A binder for this site has to cover greasy side chains without stranding the polar ones around them. The target, an EthD domain-containing protein from an uncultured Rubrobacteraceae bacterium, presents a largely hydrophobic patch built from strands and helices, bordered by acids and glutamines that need either water or a partner.

Target sequence: MTKAMFTLYRRTDMSGDQFRDYWQNTHALIAVKMPGLKKYVQNHALATEEGEPPIAGIAEVYFDSVETMQDALSSPEGEAAIADLQNFTDAEKTTTVVVDEVEVV

The starting design, an 87-residue minibinder: GKKFILRITRNGKTYEKTYNVDDPKDLNALTAAVKIMPQLFLQDIPEEAEKIGKKLAEKVKELIKKEKVKKKKIKFPFGVELEVEDQ

The predicted pose of the binder on its target:
Amino acid sequence: MTKAMFTLYRRTDMSGDQFRDYWQNTHALIAVKMPGLKKYVQNHALATEEGEPPIAGIAEVYFDSVETMQDALSSPEGEAAIADLQNFTDAEKTTTVVVDEVEVV
Amino acid sequence: GKKFILRITRNGKTYEKTYNVDDPKDLNALTAAVKIMPQLFLQDIPEEAEKIGKKLAEKVKELIKKEKVKKKKIKFPFGVELEVEDQ
């Protein structure tokens, strides 16, 4: 199964709570519409008493293959999800990697 | 305004999308796409994909600032192209 991982950075004009709320309750509804998406996981970075972490979170999207992933991300639904990133992330800082997940346990 | 076309062809697969940057949603999409789409479509050459993404982002910023552009197609390595023209 093919997975893409996105390291997300919070916009400096949003609080940590605003970032987490938008991602979970607004962006997620857009992202889950991508065709062929098998699993969508949001890893919300934990805030501490010292403040918000530099990386706000990691998104994981699962597909049957690299081709299915590419079709999904270039679909109208995928384009909408990518466009929506500017509404809550510093998209210029986003890093992306495509992986083959190996579950050890 | 300006119309951009981002095209990436790799291993028999093509990403191609037109962005009309007078529309704020299209501007947002283009800004994100130049960073994300090279990593997804050139996923077998990630170091080169990162270099191309940075160059794409710089070129888009440059062209948006220009008051007028003639229709131009800019080729990058590994099947990546950026087209721009005034609308």

The binder met the site mainly through its first helix and the flanking loops, with help from its second strand and second helix. All structures and binding outcomes here were computed, not measured. Each candidate was made from the best design so far, the parent, and compared with it.

The first candidate carried A29→P, in the binder's first helix, where alanine rested against the target's A83. From the prediction, it seemed that this left affinity higher. Proline kept A83 and also reached the target's Q86, while the binder's N28 traded packing on Q86 for a backbone hydrogen bond and its Q43 gained a hydrogen bond to the target's Q70. Proline restricts the backbone and often suits the start of a helix, so it may have steadied this region. This became the parent.

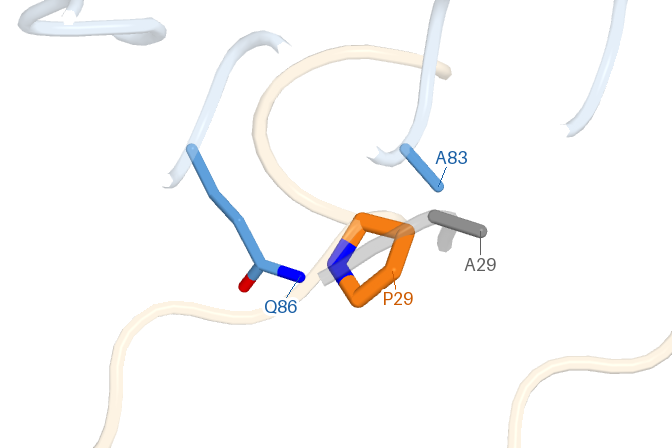
A29→P beside the target's A83 and Q86, with the old side chain in gray, the new one in orange and target residues in blue. Here and below, any dashes link polar atoms that lie close in one sampled model; the description keeps to bonds found in a majority of the models.

Next came K13→N with F41→N. The binder's K13, on the second strand, formed a salt bridge with the target's D71, and both it and F41, on the first helix, lay against the target's Q70. The model reported severely impaired binding. It could not place the binder reliably, so there were no new contacts to read. Losing the charge, the aromatic surface or both could have been responsible.

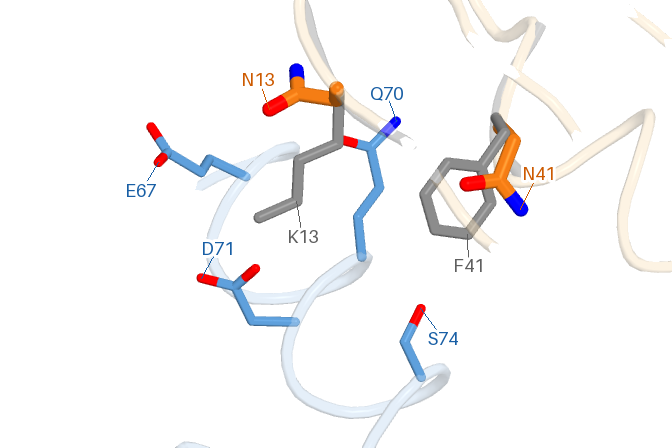
K13→N and F41→N laid onto the parent's pose, near the target's E67, Q70, D71 and S74.

I36→V was paired with K61→R. In the first helix, I36 sat against the target's F6, I82 and T94; in the second, K61 formed a salt bridge with the target's E92. Together the mutations yielded a much looser predicted binder. Valine retained only F6, and arginine merely grazed E92. Both swaps look conservative, but a shorter hydrophobe and a differently shaped cation may each have spoiled a close fit.

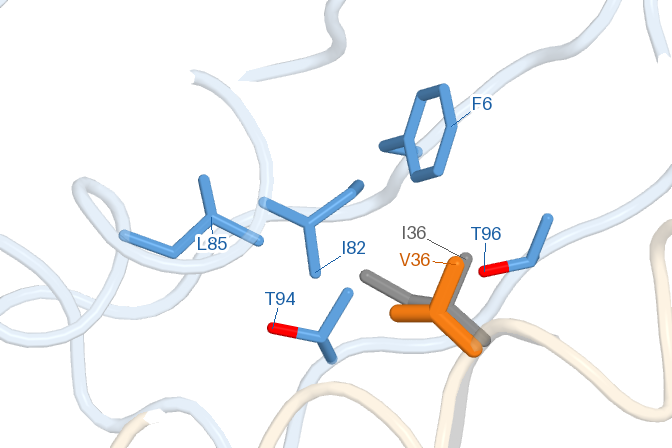
I36→V among the target's F6, I82, L85, T94 and T96.

A33→T and K35→Q both fell in the first helix, where A33 brushed the target's I82 and K35 lay along its E92. This variant lost a great deal of predicted affinity. Threonine still hardly reached I82. Glutamine hydrogen-bonded to the E92 backbone, but the binder shifted, breaking its K13 salt bridge to the target's D71. Removing a positive charge near an acid, or adding a β-branched residue to a helix, may have unsettled the arrangement.

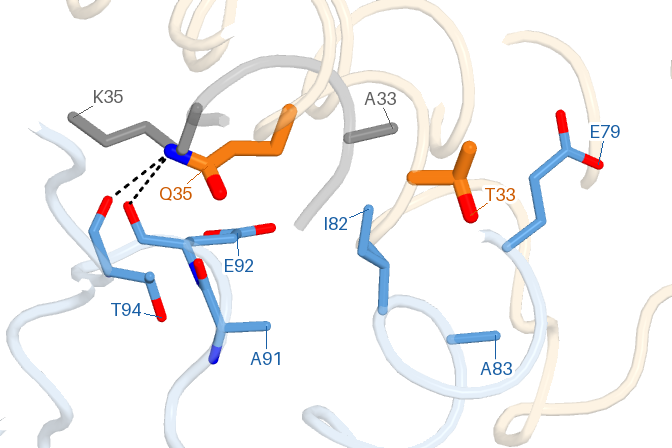
K35→Q and A33→T, with target residues including I82, A91 and E92.

P29→G replaced the proline that contacted the target's A83 and Q86. The calculation placed it below the parent. Glycine only skimmed the target's I82 and A83, and the hydrogen bonds from the binder's N28 and Q43 that had arrived with proline disappeared. That fit the idea that this position benefits from a stiff backbone and a compact packing surface.

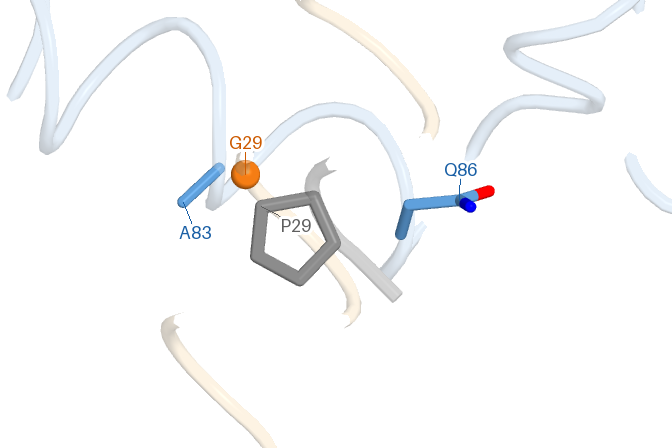
P29→G next to the target's A83 and Q86.

Q43→T altered the loop after the first helix, where glutamine touched the target's V66 and V98 and hydrogen-bonded to its Q70. Here, predicted binding suffered. Threonine held on to V66 alone. Although its hydroxyl can form hydrogen bonds, it was probably too short to stand in for the amide.

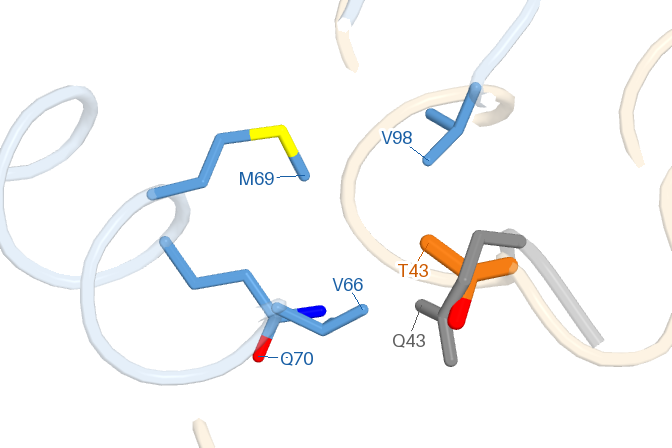
Q43→T with the target's V66, M69, Q70 and V98.

L40→F changed a first-helix leucine that nestled against the target's M69, L73 and T96 and made a backbone hydrogen bond to its Q70. The mutation appeared to leave computed affinity lower. Yet phenylalanine kept all of those contacts and added the target's A4, F6 and V98, so the contacts alone did not explain the result. A rigid ring may have crowded the pocket it filled.

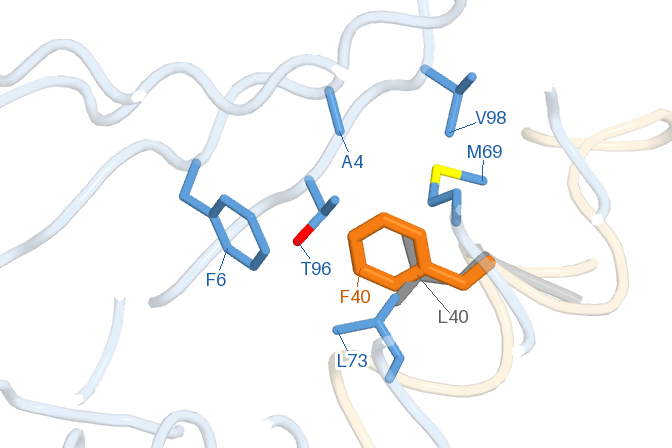
L40→F amid the target's A4, F6, M69, L73, T96 and V98.

Another candidate combined N28→Y and F41→I. N28, in the loop before the first helix, had its backbone hydrogen bond to the target's Q86, and F41 leaned on the target's Q70. The model's verdict was greatly impaired binding. The replacements still touched those glutamines, but the bond to Q86 was gone, as were the binder's Q43 bond to Q70 and its I36 contact with the target's F6. Either new shape might have disturbed how the helix sat.

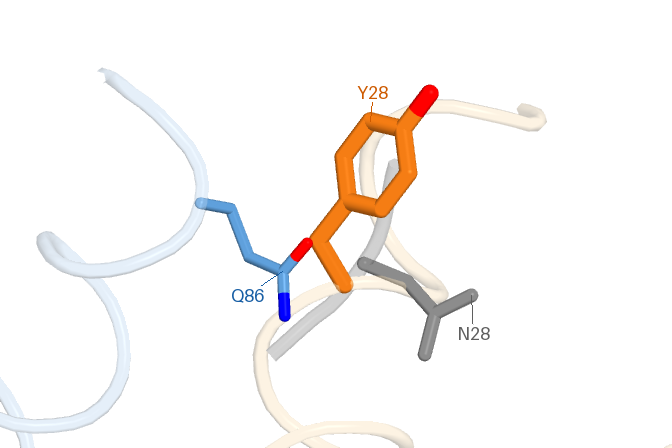
N28→Y beside the target's Q86.

L40→Q put a polar amide where the binder's leucine met the target's M69, L73 and T96. It produced a far looser binder in the prediction. Glutamine kept L73 and the backbone bond to the target's Q70, and hydrogen-bonded to T96, but lost M69. The new bond probably could not repay the cost of stripping water from an amide in such oily surroundings.

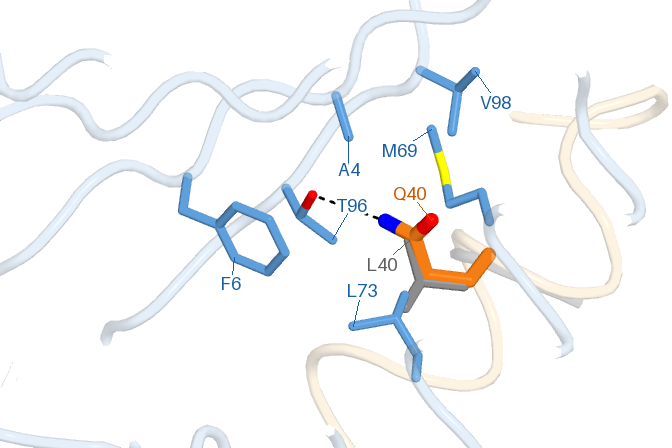
L40→Q amid the target's A4, F6, M69, L73, T96 and V98.

L27→M changed a binder loop residue that lay against the target's Q86. The variant kept about the same predicted affinity and was not carried forward. Methionine retained Q86 and extended to the target's R11, but extra contact between flexible side chains at the edge of a site may be worth little.

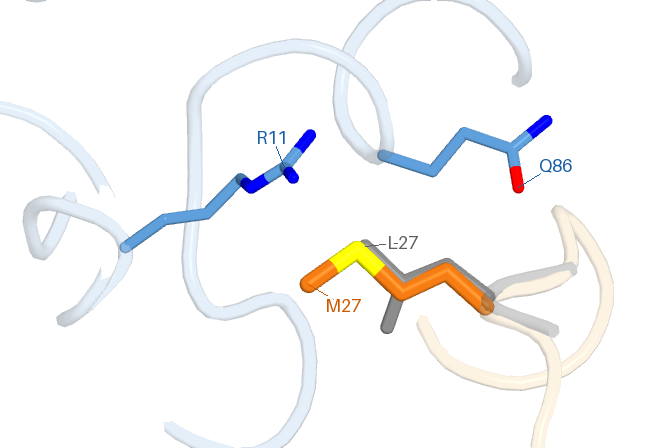
L27→M near the target's R11 and Q86.

I36→M substituted an unbranched chain for the binder isoleucine touching the target's F6, I82 and T94. The model ranked it below the parent. Methionine kept F6 and T94 but exchanged I82 for the target's L85, and the binder's N28 and Q43 lost their hydrogen bonds. Shape, and not just hydrophobicity, seemed to matter here.

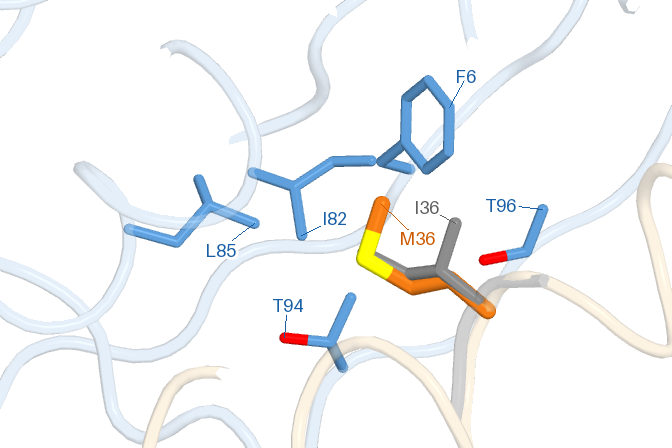
I36→M among the target's F6, I82, L85, T94 and T96.

A33→D and M37→L changed first-helix residues that made only glancing contact, both with the target's I82 and M37 also with its L73. With this pair, modelled binding declined. The new side chains remained at the fringe of I82, and despite some new contacts elsewhere, the binder's K17 lost its salt bridge to the target's E79 and its I36 left the target's F6. An added acid may have been unwelcome near E79, though its effect could not be separated from the leucine's.

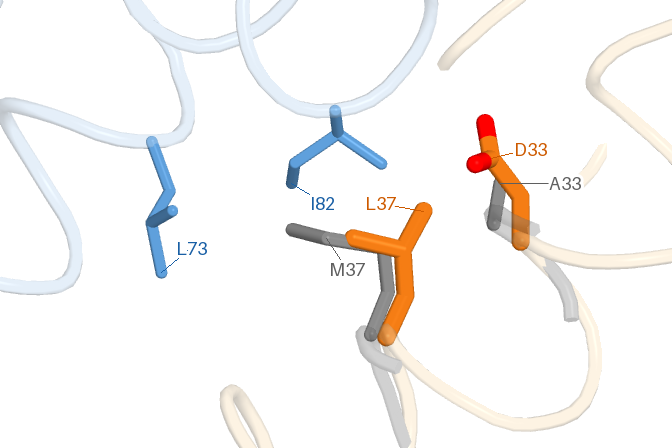
M37→L and A33→D by the target's L73 and I82.

L40→M was tried with Q43→N, on a parent that still carried only A29→P. The binder's L40 contacted the target's M69, L73 and T96, and its Q43 the target's V66, V98 and Q70. The pair appeared to leave predicted affinity higher, and both mutations passed into the new parent. Methionine kept leucine's contacts and added the target's A4, F6 and V98, while asparagine gave up V66 but preserved V98 and the Q70 hydrogen bond. Methionine reached the same residues as phenylalanine had, perhaps with less strain because it can bend, but neither mutation was tested alone.

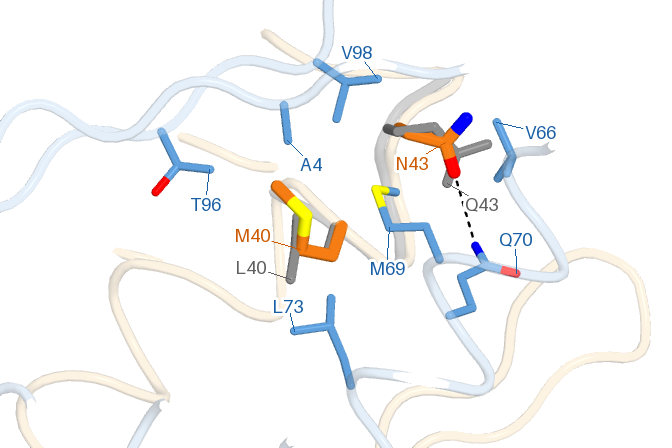
L40→M and Q43→N with the target's A4, V66, M69, Q70, L73, T96 and V98.

P29→R placed a long, charged side chain where the binder's proline met the target's A83 and Q86. The model returned sharply impaired binding. Arginine kept only A83. Nearby, the binder's L27 let go of Q86, and N28 swapped its backbone hydrogen bond to that residue for another hydrogen bond. As with glycine, losing proline's constraint was a plausible cause.

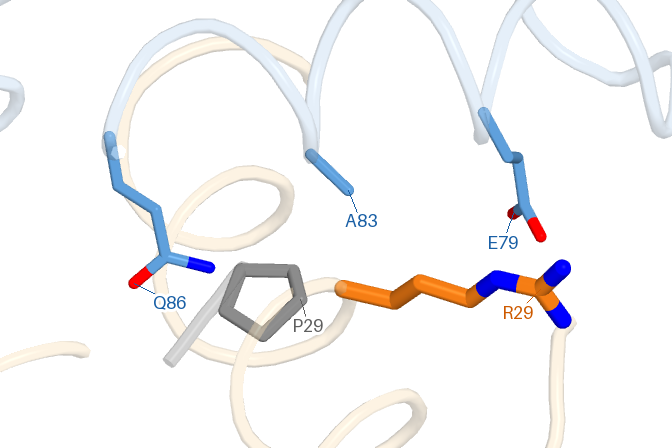
P29→R near the target's E79, A83 and Q86.

N28→P came with the reversal M40→L. The binder's N28 made the backbone hydrogen bond to the target's Q86, and its M40 spanned the hydrophobic pocket. These mutations gave a much looser computed binder. Proline touched Q86 without the bond, and leucine's packing shrank to the target's M69 and L73. Proline lacks a backbone NH and may have reshaped the loop, while the emptier pocket could also have contributed.

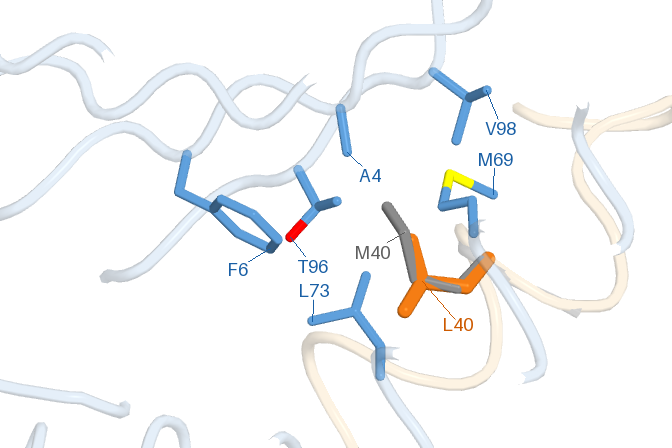
M40→L amid the target's A4, F6, M69, L73, T96 and V98.

K61→P replaced the second-helix lysine that paired with the target's E92. The variant's predicted affinity fell steeply. Proline found no lasting contact, and the binder moved, losing its K13 and N43 contacts with the target's Q70. Proline may have distorted the helix, but this and the arginine candidate both lost the salt bridge, suggesting that it mattered.

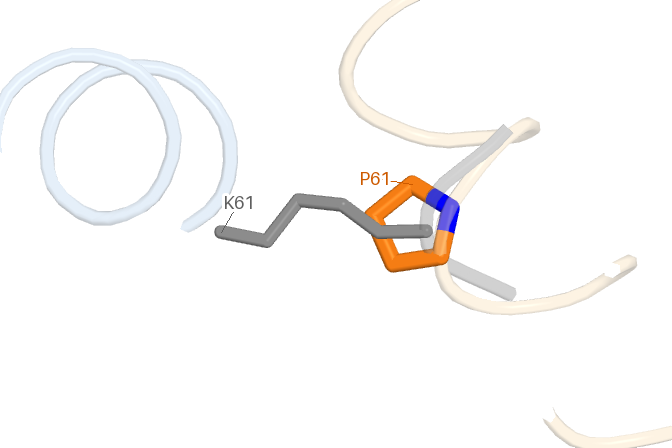
K61→P with the parent laid onto the new pose, and no target residue near enough to be drawn.

F41→L exchanged the binder's aromatic ring against the target's Q70 for a smaller aliphatic group. The calculation put it far below the parent. Leucine still touched Q70 and even added a backbone hydrogen bond, but the binder settled differently, its K13, L27 and T31 slipping off the target's Q70, Q86 and A91, respectively. The ring may have helped to position the whole binding face.

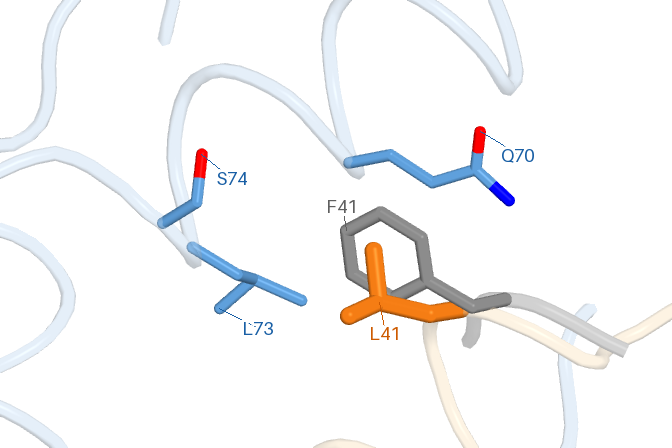
F41→L beside the target's Q70, L73 and S74.

Q39→W introduced a large ring where a first-helix glutamine rested on the target's T96. In this case, predicted binding suffered badly. Tryptophan found nothing beyond T96, while the binder's N43 lost its hydrogen bond to the target's Q70 and its L27 left the target's Q86. The bulk probably disturbed the fit without finding a cavity to occupy.

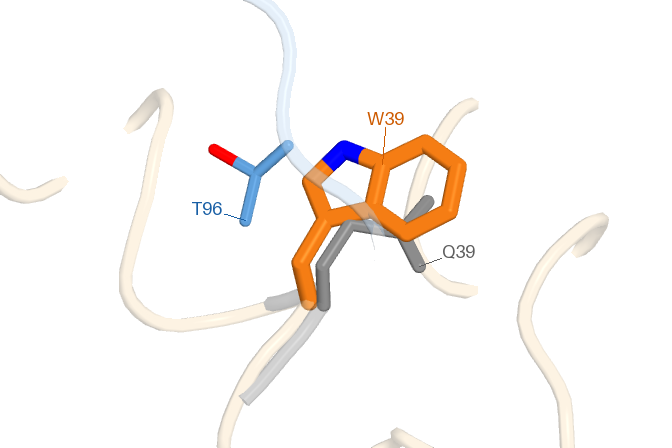
Q39→W against the target's T96.

The best design overall carried A29→P, L40→M and Q43→N. Its predicted binding was far better than that of the starting design, and its interface was modelled with confidence.

Final sequence: GKKFILRITRNGKTYEKTYNVDDPKDLNPLTAAVKIMPQMFLNDIPEEAEKIGKKLAEKVKELIKKEKVKKKKIKFPFGVELEVEDQ

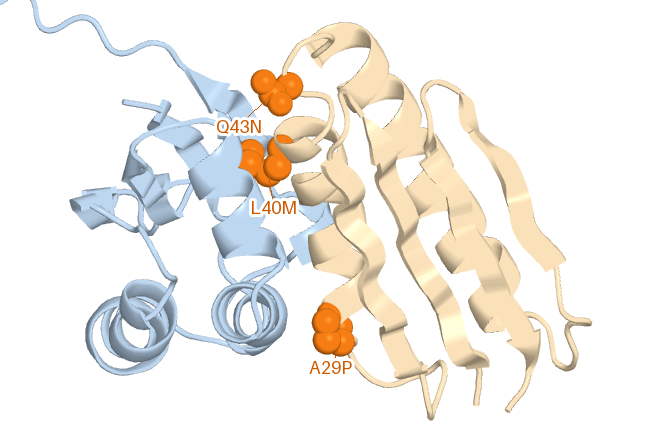
The whole final complex, with the target in pale blue, the binder in pale orange and the side chains that differ from the start as orange spheres.

For this target, the predictions favored a helix with carefully sized hydrophobes. Binder position 36 did best as isoleucine, against the target's F6, I82 and T94. Position 40 did best as methionine, filling the pocket around the target's F6, M69 and L73, in company with asparagine at binder position 43, whose hydrogen bond held the target's Q70. Phenylalanine at binder position 41 also lay against Q70, and proline at 29, following N28, seated the other end of the helix on the target's A83 and Q86. Around this core, the favored design matched the target's acids D71, E79 and E92 with the binder's lysines K13, K17 and K61.

The predictions argued against a rigid ring or polar amide at binder position 40, a flexible residue at 29, a bulky one at 39, a smaller one at 41, threonine at 43, and changes that broke the salt bridges. A new local contact was seldom favored when it came at the expense of contacts elsewhere on the binding face.